Mutations in a nanobody designed against a Rhodospirillales HEAT repeat domain-containing protein

Target sequence: MTAATLAKIATLRSGDIARRYQPSERVIKALQAAPTADGAVRALLDGDSPEATIELLAHALPKREALWWAATCVRERLPDPAPKGEVQMLDAAEEWVRKPTDEARRATYALATANGMDSPAGVVAAGVFFAGDSLAPAGQQAVPPPGHLVGVMVSNALRLSAVRREPEQARQWLARFVEIGVDIASGGSGRKREA

Starting nanobody (both chains numbered sequentially): QVQLQESGGGLVQAGGSLRLSCAASERTENLLAVGWFRQAPGREREFLAQIFSEGDVTYYAESVKDRTTISRDNAKNTVYLEMNNLNADDTGIYFCAAMAVTSSYYSRVIKYWGQGTQVTVSS

In silico complex, binder last:
Amino acid sequence: MTAATLAKIATLRSGDIARRYQPSERVIKALQAAPTADGAVRALLDGDSPEATIELLAHALPKREALWWAATCVRERLPDPAPKGEVQMLDAAEEWVRKPTDEARRATYALATANGMDSPAGVVAAGVFFAGDSLAPAGQQAVPPPGHLVGVMVSNALRLSAVRREPEQARQWLARFVEIGVDIASGGSGRKREA
Amino acid sequence: QVQLQESGGGLVQAGGSLRLSCAASERTENLLAVGWFRQAPGREREFLAQIFSEGDVTYYAESVKDRTTISRDNAKNTVYLEMNNLNADDTGIYFCAAMAVTSSYYSRVIKYWGQGTQVTVSS
């Protein structure tokens, strides 16, 4: 019986991932056990390793999908009432995913600096900024962001959201985030959109 | 874990300058970014300036950009905030903050805050 392919990472080899960042021991074992990122993700799913699965997916997904995943999960975990600054940052991040212009990217970062990067939404907003070609202000000589930062930001935003409010339920939330991430990696939207 | 210690606060005369130091327990070039914030009583914390370790790229809040400089001294593991032409609105507690990637096998970004240093601008 053949497992379904994760379309958004289908061409990605395990060796390519191993060069992107410094994986955890659990992820290294999965990458060594499978020739593809898809296979490594499935090995972690079979082993019920949600933290390692989140780490690997955060670095394997294309940057727009990874940041959509993070924004979706962080929004699901917002407190009630939701902090206005975090909602603004998530809305800006989602707008960038839809229209990934440099202007939208920089607008998202301006909100992160104004609201602080302490919150999961702030980490997502920083991730959006790091997804572009330059850390430098517009019109200045480009300074490329380190290529692994988006994956780091996505992974951290999800971990922070999992422990939010009810930290004893963190494992259940990590499992939920894995489900959303697998859906997005398969080409899904990550859930129905709410009005 | 990264520890941050602010120093250089105190009483400053209006029109004067301040130079704050943020000493880090880890090499500052290994911190993704270091920034300065301030908080006046009864007000929300306000961003002032940030420096990225990559390329020493700096950002400044519009309200202070013309009189503020952030800089890094790697030999002392210290980030500085210099601000000129102070006025009473500059009174508050000044905080250093750093964003670091941990060296563990689960790559993480962690935000660290100093305890703050009081700056009071007298007329």

All structures and binding effects are computed rather than measured, and may be mistaken.

1. With L32I in CDR1, the binder was predicted to hold the target more tightly. L32 had lain against target F130 and L149, whereas I32 met only L149. The contacts did not explain the gain, although the branched side chain may have suited the loop better. L32I was carried forward.

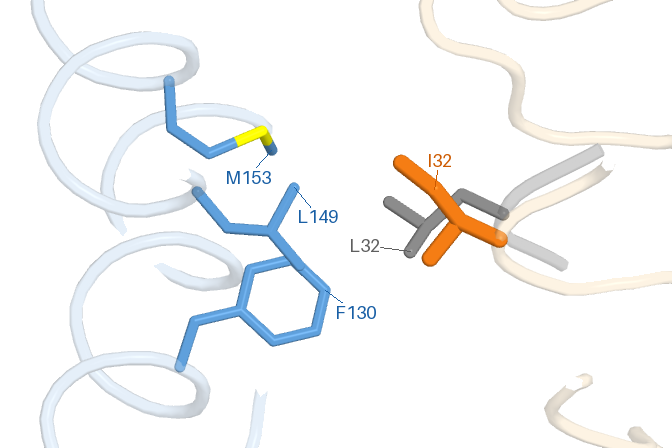
L32I near target F130, L149 and M153, with the old side chain gray, the new one orange and target residues blue. These views use one predicted model apiece and draw its polar contacts as dashes; the text goes by what most predictions agree on, which may be fewer bonds.

2. For Y106G with V109L, both in CDR3, predicted affinity increased over the best design so far. Y106 had grazed target Q22, while G106 lay lightly along Y21 to S24 and E55. L109 kept contact with target M153 and N156 and reached V123, giving up V152 and a backbone hydrogen bond to N156. Binder M99 lost target M117. Leucine's reach or glycine's small size may have helped, but their effects were not separated. Both were retained.

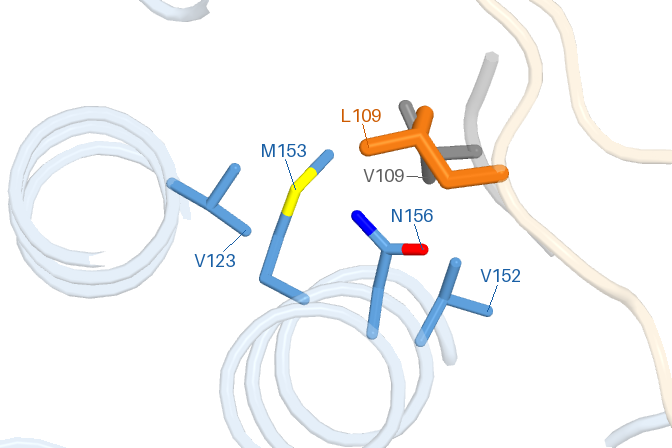
V109L beside target V123, V152, M153 and N156.

3. V57M in CDR2 and L109T, when placed in the best design so far, shifted predicted binding very unfavorably. V57 had rested on target A136 and V143, and L109 on V123, M153 and N156. The variant could not be positioned reliably, so its contacts were unknown. Methionine may have been too long, or threonine too short and polar, for these largely nonpolar patches. Neither was kept.

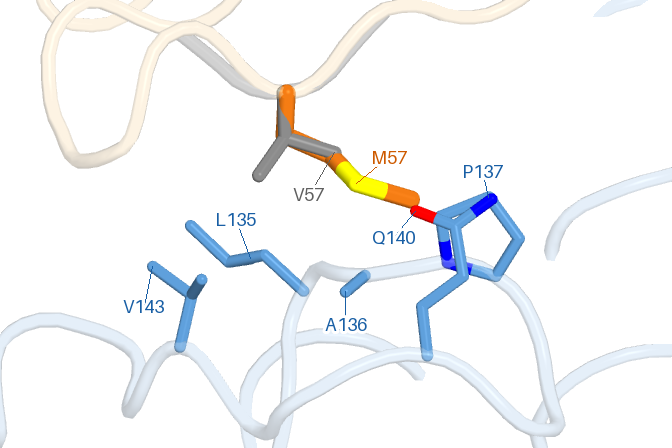
V57M laid onto the earlier design's pose, near target L135, A136, P137, Q140 and V143.

4. V101N and S103D within CDR3 strongly disfavored modelled binding. V101 had sat against target V152, but N101 only brushed it and H148, and D103 lost serine's faint contact with target Q22. New contacts from binder V57 to target L135 and binder W113 to target D118 did not compensate. Weaker nonpolar packing was a plausible cause, though the added charge could also have contributed. Both were dropped.

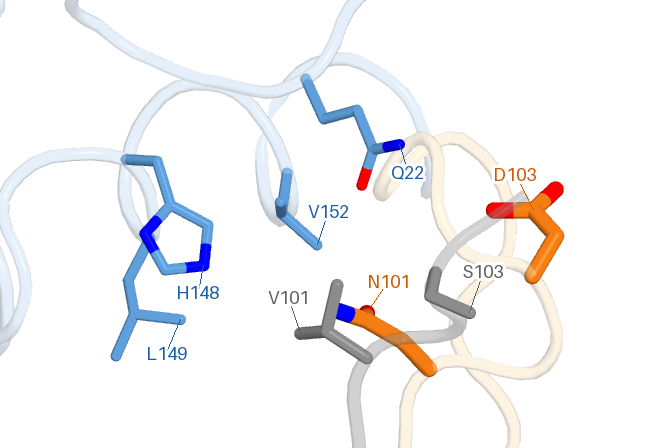
V101N and S103D with target Q22, H148, L149 and V152.

5. L109Y left predicted affinity on par with the best design so far. The tyrosine covered the same target residues as leucine, V123, M153 and N156, while binder Y59 and M99 picked up target Y109 and M117, respectively. The site apparently accepted a ring without rewarding it, and L109 stayed.

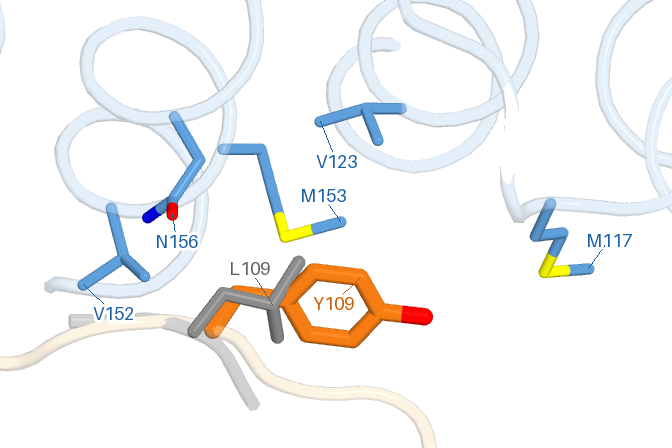
L109Y among target M117, V123, V152, M153 and N156.

6. With S103N and Y105F in CDR3, the binder was expected to bind much as before. N103 formed a backbone hydrogen bond to target Q22, which serine had only skimmed. F105, like tyrosine, made marginal contact with target S24, and also brushed Q22. Both positions seemed peripheral, and neither mutation was adopted.

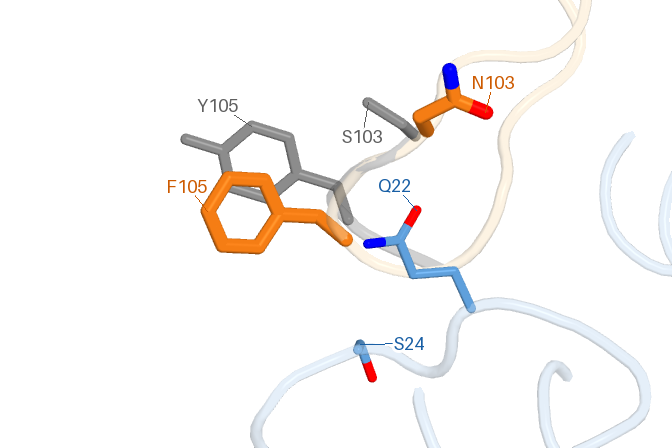
Y105F and S103N near target Q22 and S24.

7. For Y59K in CDR2 with S103T, predicted affinity fell sharply. Y59 had packed against target F129, L135 and P137 and hydrogen-bonded to R106 and the backbone of L135 and A136, whereas S103 had scarcely met target Q22. No dependable pose emerged for the variant. Replacing such a well-connected ring with a positive charge near target R106 was the likelier cause, although it was not tested alone. The pair was discarded.

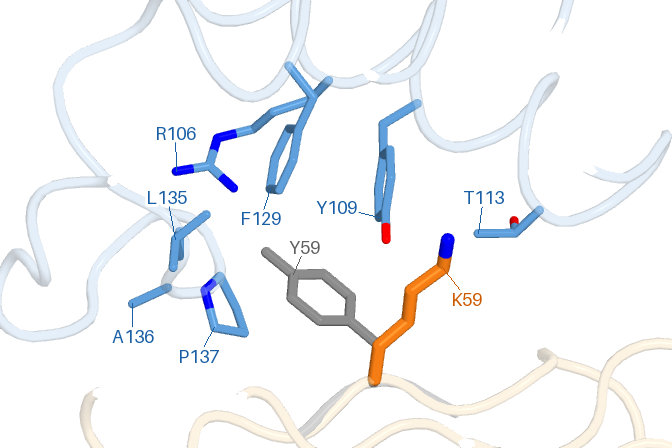
Y59K laid onto the earlier design's pose, near target R106, F129, L135, A136 and P137.

8. T28I, placed in CDR1 of the best design so far, left predicted binding where it was. Neither threonine nor isoleucine made a lasting contact with the target, so the added nonpolar surface presumably had no partner. T28 remained.

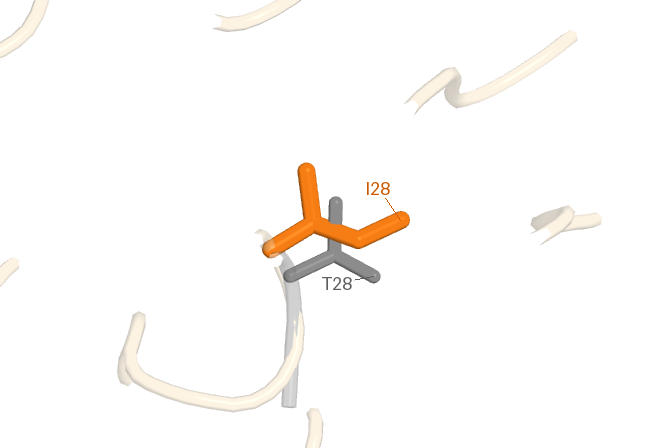
T28I, with no target residue close enough to be drawn.

9. L109I within CDR3 disfavored modelled binding. Isoleucine still met target M153 and N156 but exchanged V123 for V152, resembling the original valine. Since leucine and tyrosine both reached V123, this suggested that the site preferred reach toward that residue over branching next to the backbone. L109 was retained.

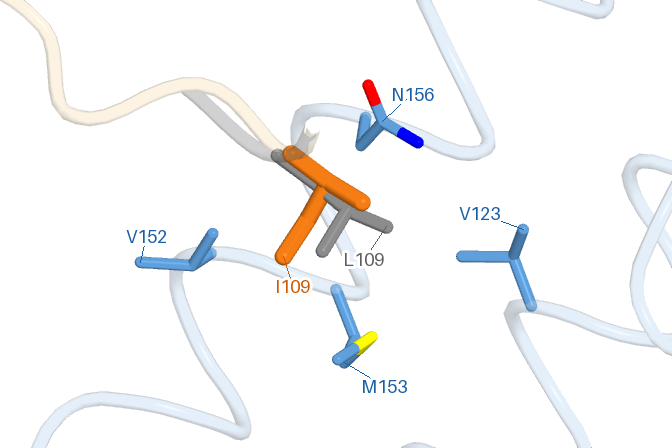
L109I beside target V123, V152, M153 and N156.

10. F52L in CDR2 with G106A was predicted to bind far more loosely than the best design so far. F52 had nestled among target Y109, F129, F130 and L135, and leucine kept only L135. A106 stayed in light contact around target Q22 to S24. Binder Y59 lost its hydrogen bond to the target A136 backbone, and regained or new packing at target M117 and Y109 did not compensate. Removing the ring from an aromatic cluster probably mattered most, but alanine may have shared responsibility. Neither was kept.

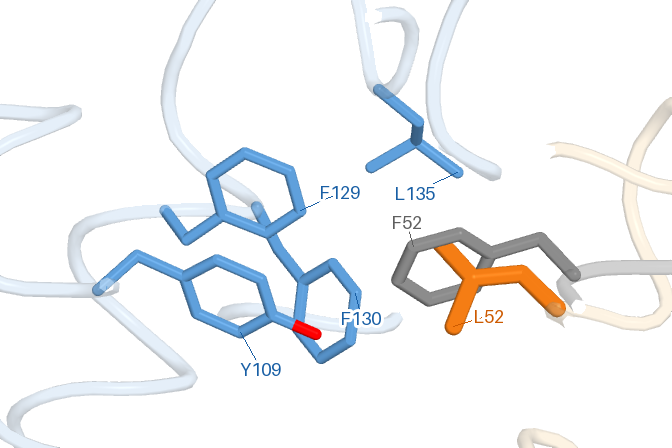
F52L with target Y109, F129, F130 and L135.

11. With G106V and L109I, the binder was expected to hold the target much more weakly. V106 lost glycine's light contacts with target Y21 to S24 and E55, grazing only R159. I109 again traded target V123 for V152, and binder M99 regained target M117. The loss exceeded that from L109I alone, suggesting that valine at 106 added a penalty, perhaps by distorting the loop. Both were dropped.

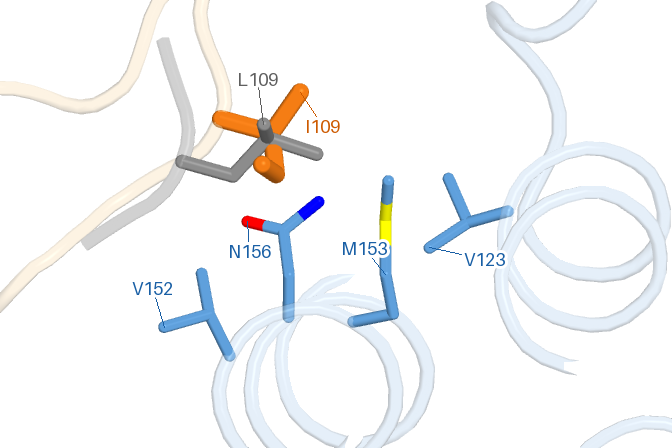
L109I with target V123, V152, M153 and N156.

12. For V101W, predicted affinity decreased. Tryptophan hydrogen-bonded to target H148 and leaned on H148 and L149, but lost valine's contact with V152. A compact side chain against V152 appeared more useful than a bulky one with other partners, and V101 stayed.

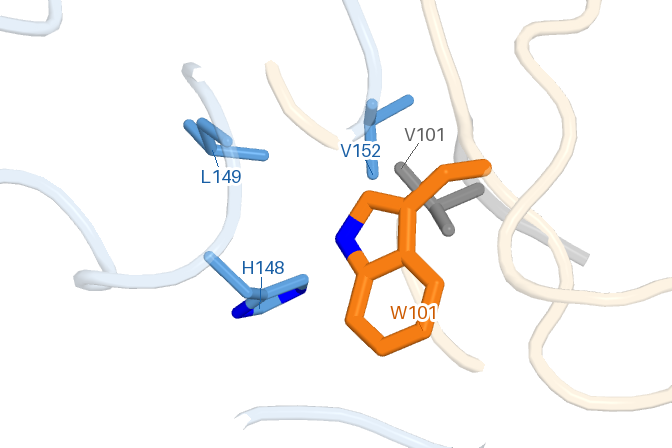
V101W near target H148, L149 and V152.

13. Y105P and S107Q, when placed in CDR3 of the best design so far, shifted predicted binding favorably. Q107 preserved serine's hydrogen bond to the target Q22 backbone and added packing against Y21 and Q22. P105 skimmed target Q22 to S24, where tyrosine had brushed only S24, and binder W113 gained a hydrogen bond to target D118. Glutamine's greater length or proline's stiffness could have helped. Both were carried forward.

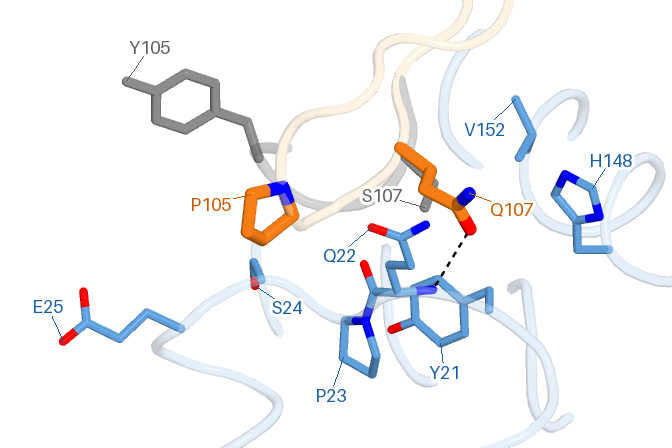
S107Q and Y105P near target Y21, Q22, P23 and S24.

14. E54W in CDR2 with V101P strongly disfavored modelled binding. W54 kept target L135 but exchanged V143 for P146 and L149, while P101 retained only a trace of valine's contact with target V152. Binder Y59 lost its packing on target L135, and binder K111 its hydrogen bond to the target M117 backbone. Either tryptophan's bulk or proline's backbone constraint might have unsettled the interface. Neither was adopted.

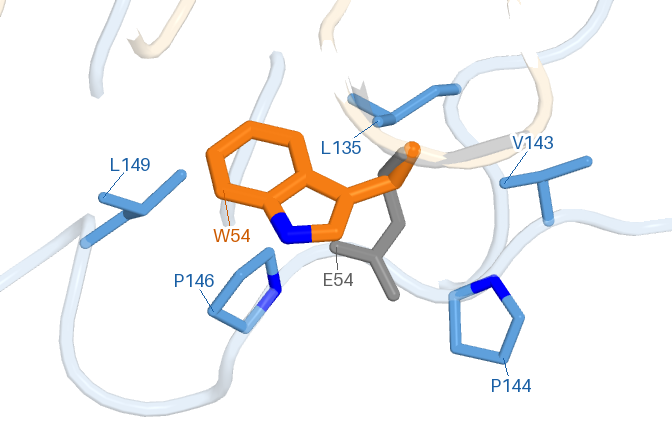
E54W beside target L135, V143, P144, P146 and L149.

15. P105R gave a predicted affinity level with the best design so far. Arginine rested on target S24 and I28, in place of proline's faint contacts with Q22 to S24. Proline thus seemed dispensable, which pointed indirectly to Q107 as the more useful mutation of round 13. P105 was left in place.

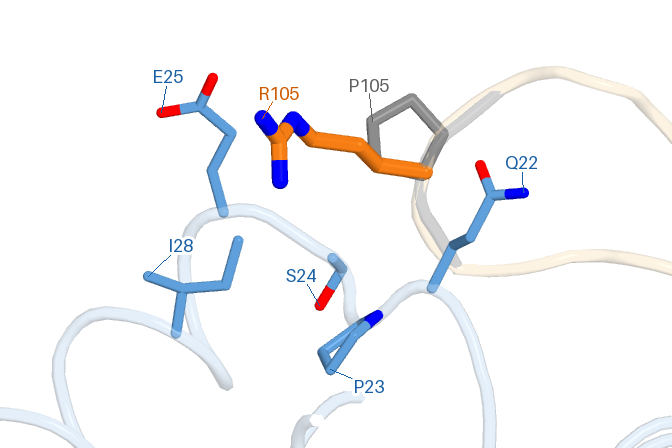
P105R near target Q22, P23, S24, E25 and I28.

16. With R108K in CDR3, the binder was expected to bind about equally well. R108 had lain against target R159 despite their like charges, whereas lysine only grazed R159 and V152. Reduced repulsion may have offset the lost packing. R108 was retained.

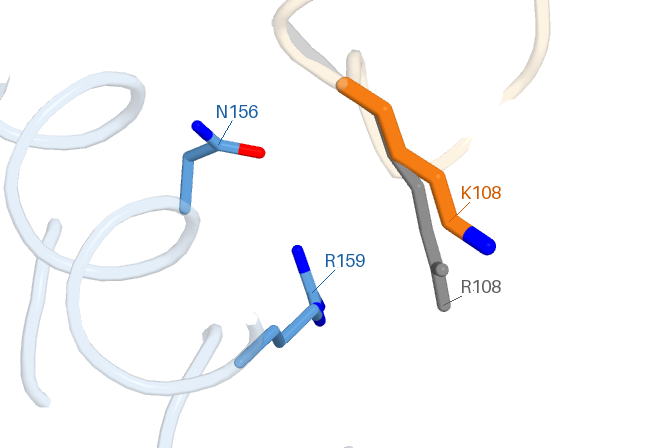
R108K beside target N156 and R159.

The best design overall came from round 13 and carried L32I, Y105P, Y106G, S107Q and V109L. It was predicted to bind far better than the starting nanobody, with a confidently modelled interface.

Final sequence: QVQLQESGGGLVQAGGSLRLSCAASERTENLIAVGWFRQAPGREREFLAQIFSEGDVTYYAESVKDRTTISRDNAKNTVYLEMNNLNADDTGIYFCAAMAVTSSPGQRLIKYWGQGTQVTVSS

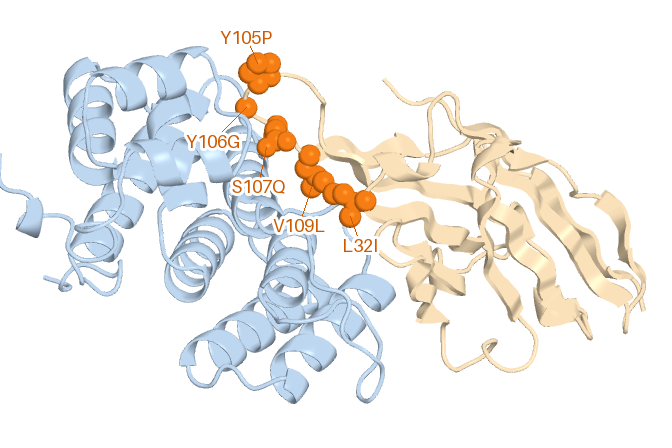
The final complex, with the target pale blue, the binder pale orange and side chains differing from the start as orange spheres.

The predictions favored aromatic residues in CDR2, with binder F52 in the target's Y109, F129, F130 and L135 cluster, and binder Y59 both packing and hydrogen-bonding along target L135 to P137. Binder V57 and E54 flanked these against target V143. The evidence for all four came from paired mutations. Compact nonpolar side chains suited binder positions 32 and 101, facing target L149 and V152, while position 109 favored leucine or tyrosine, which reached target V123 as well as M153. Beside target Y21 and Q22, the preferred combination included glycine at binder 106 and a long, hydrogen-bonding glutamine at 107. Binder positions 28, 105 and 108 tolerated the replacements tried.

The predictions argued against isoleucine at binder 109, tryptophan at 101 and probably valine at 106. Less directly, they disfavored removing either CDR2 ring, enlarging 54 or 57, and placing small polar residues or proline against the nonpolar surfaces met by 101 and 109.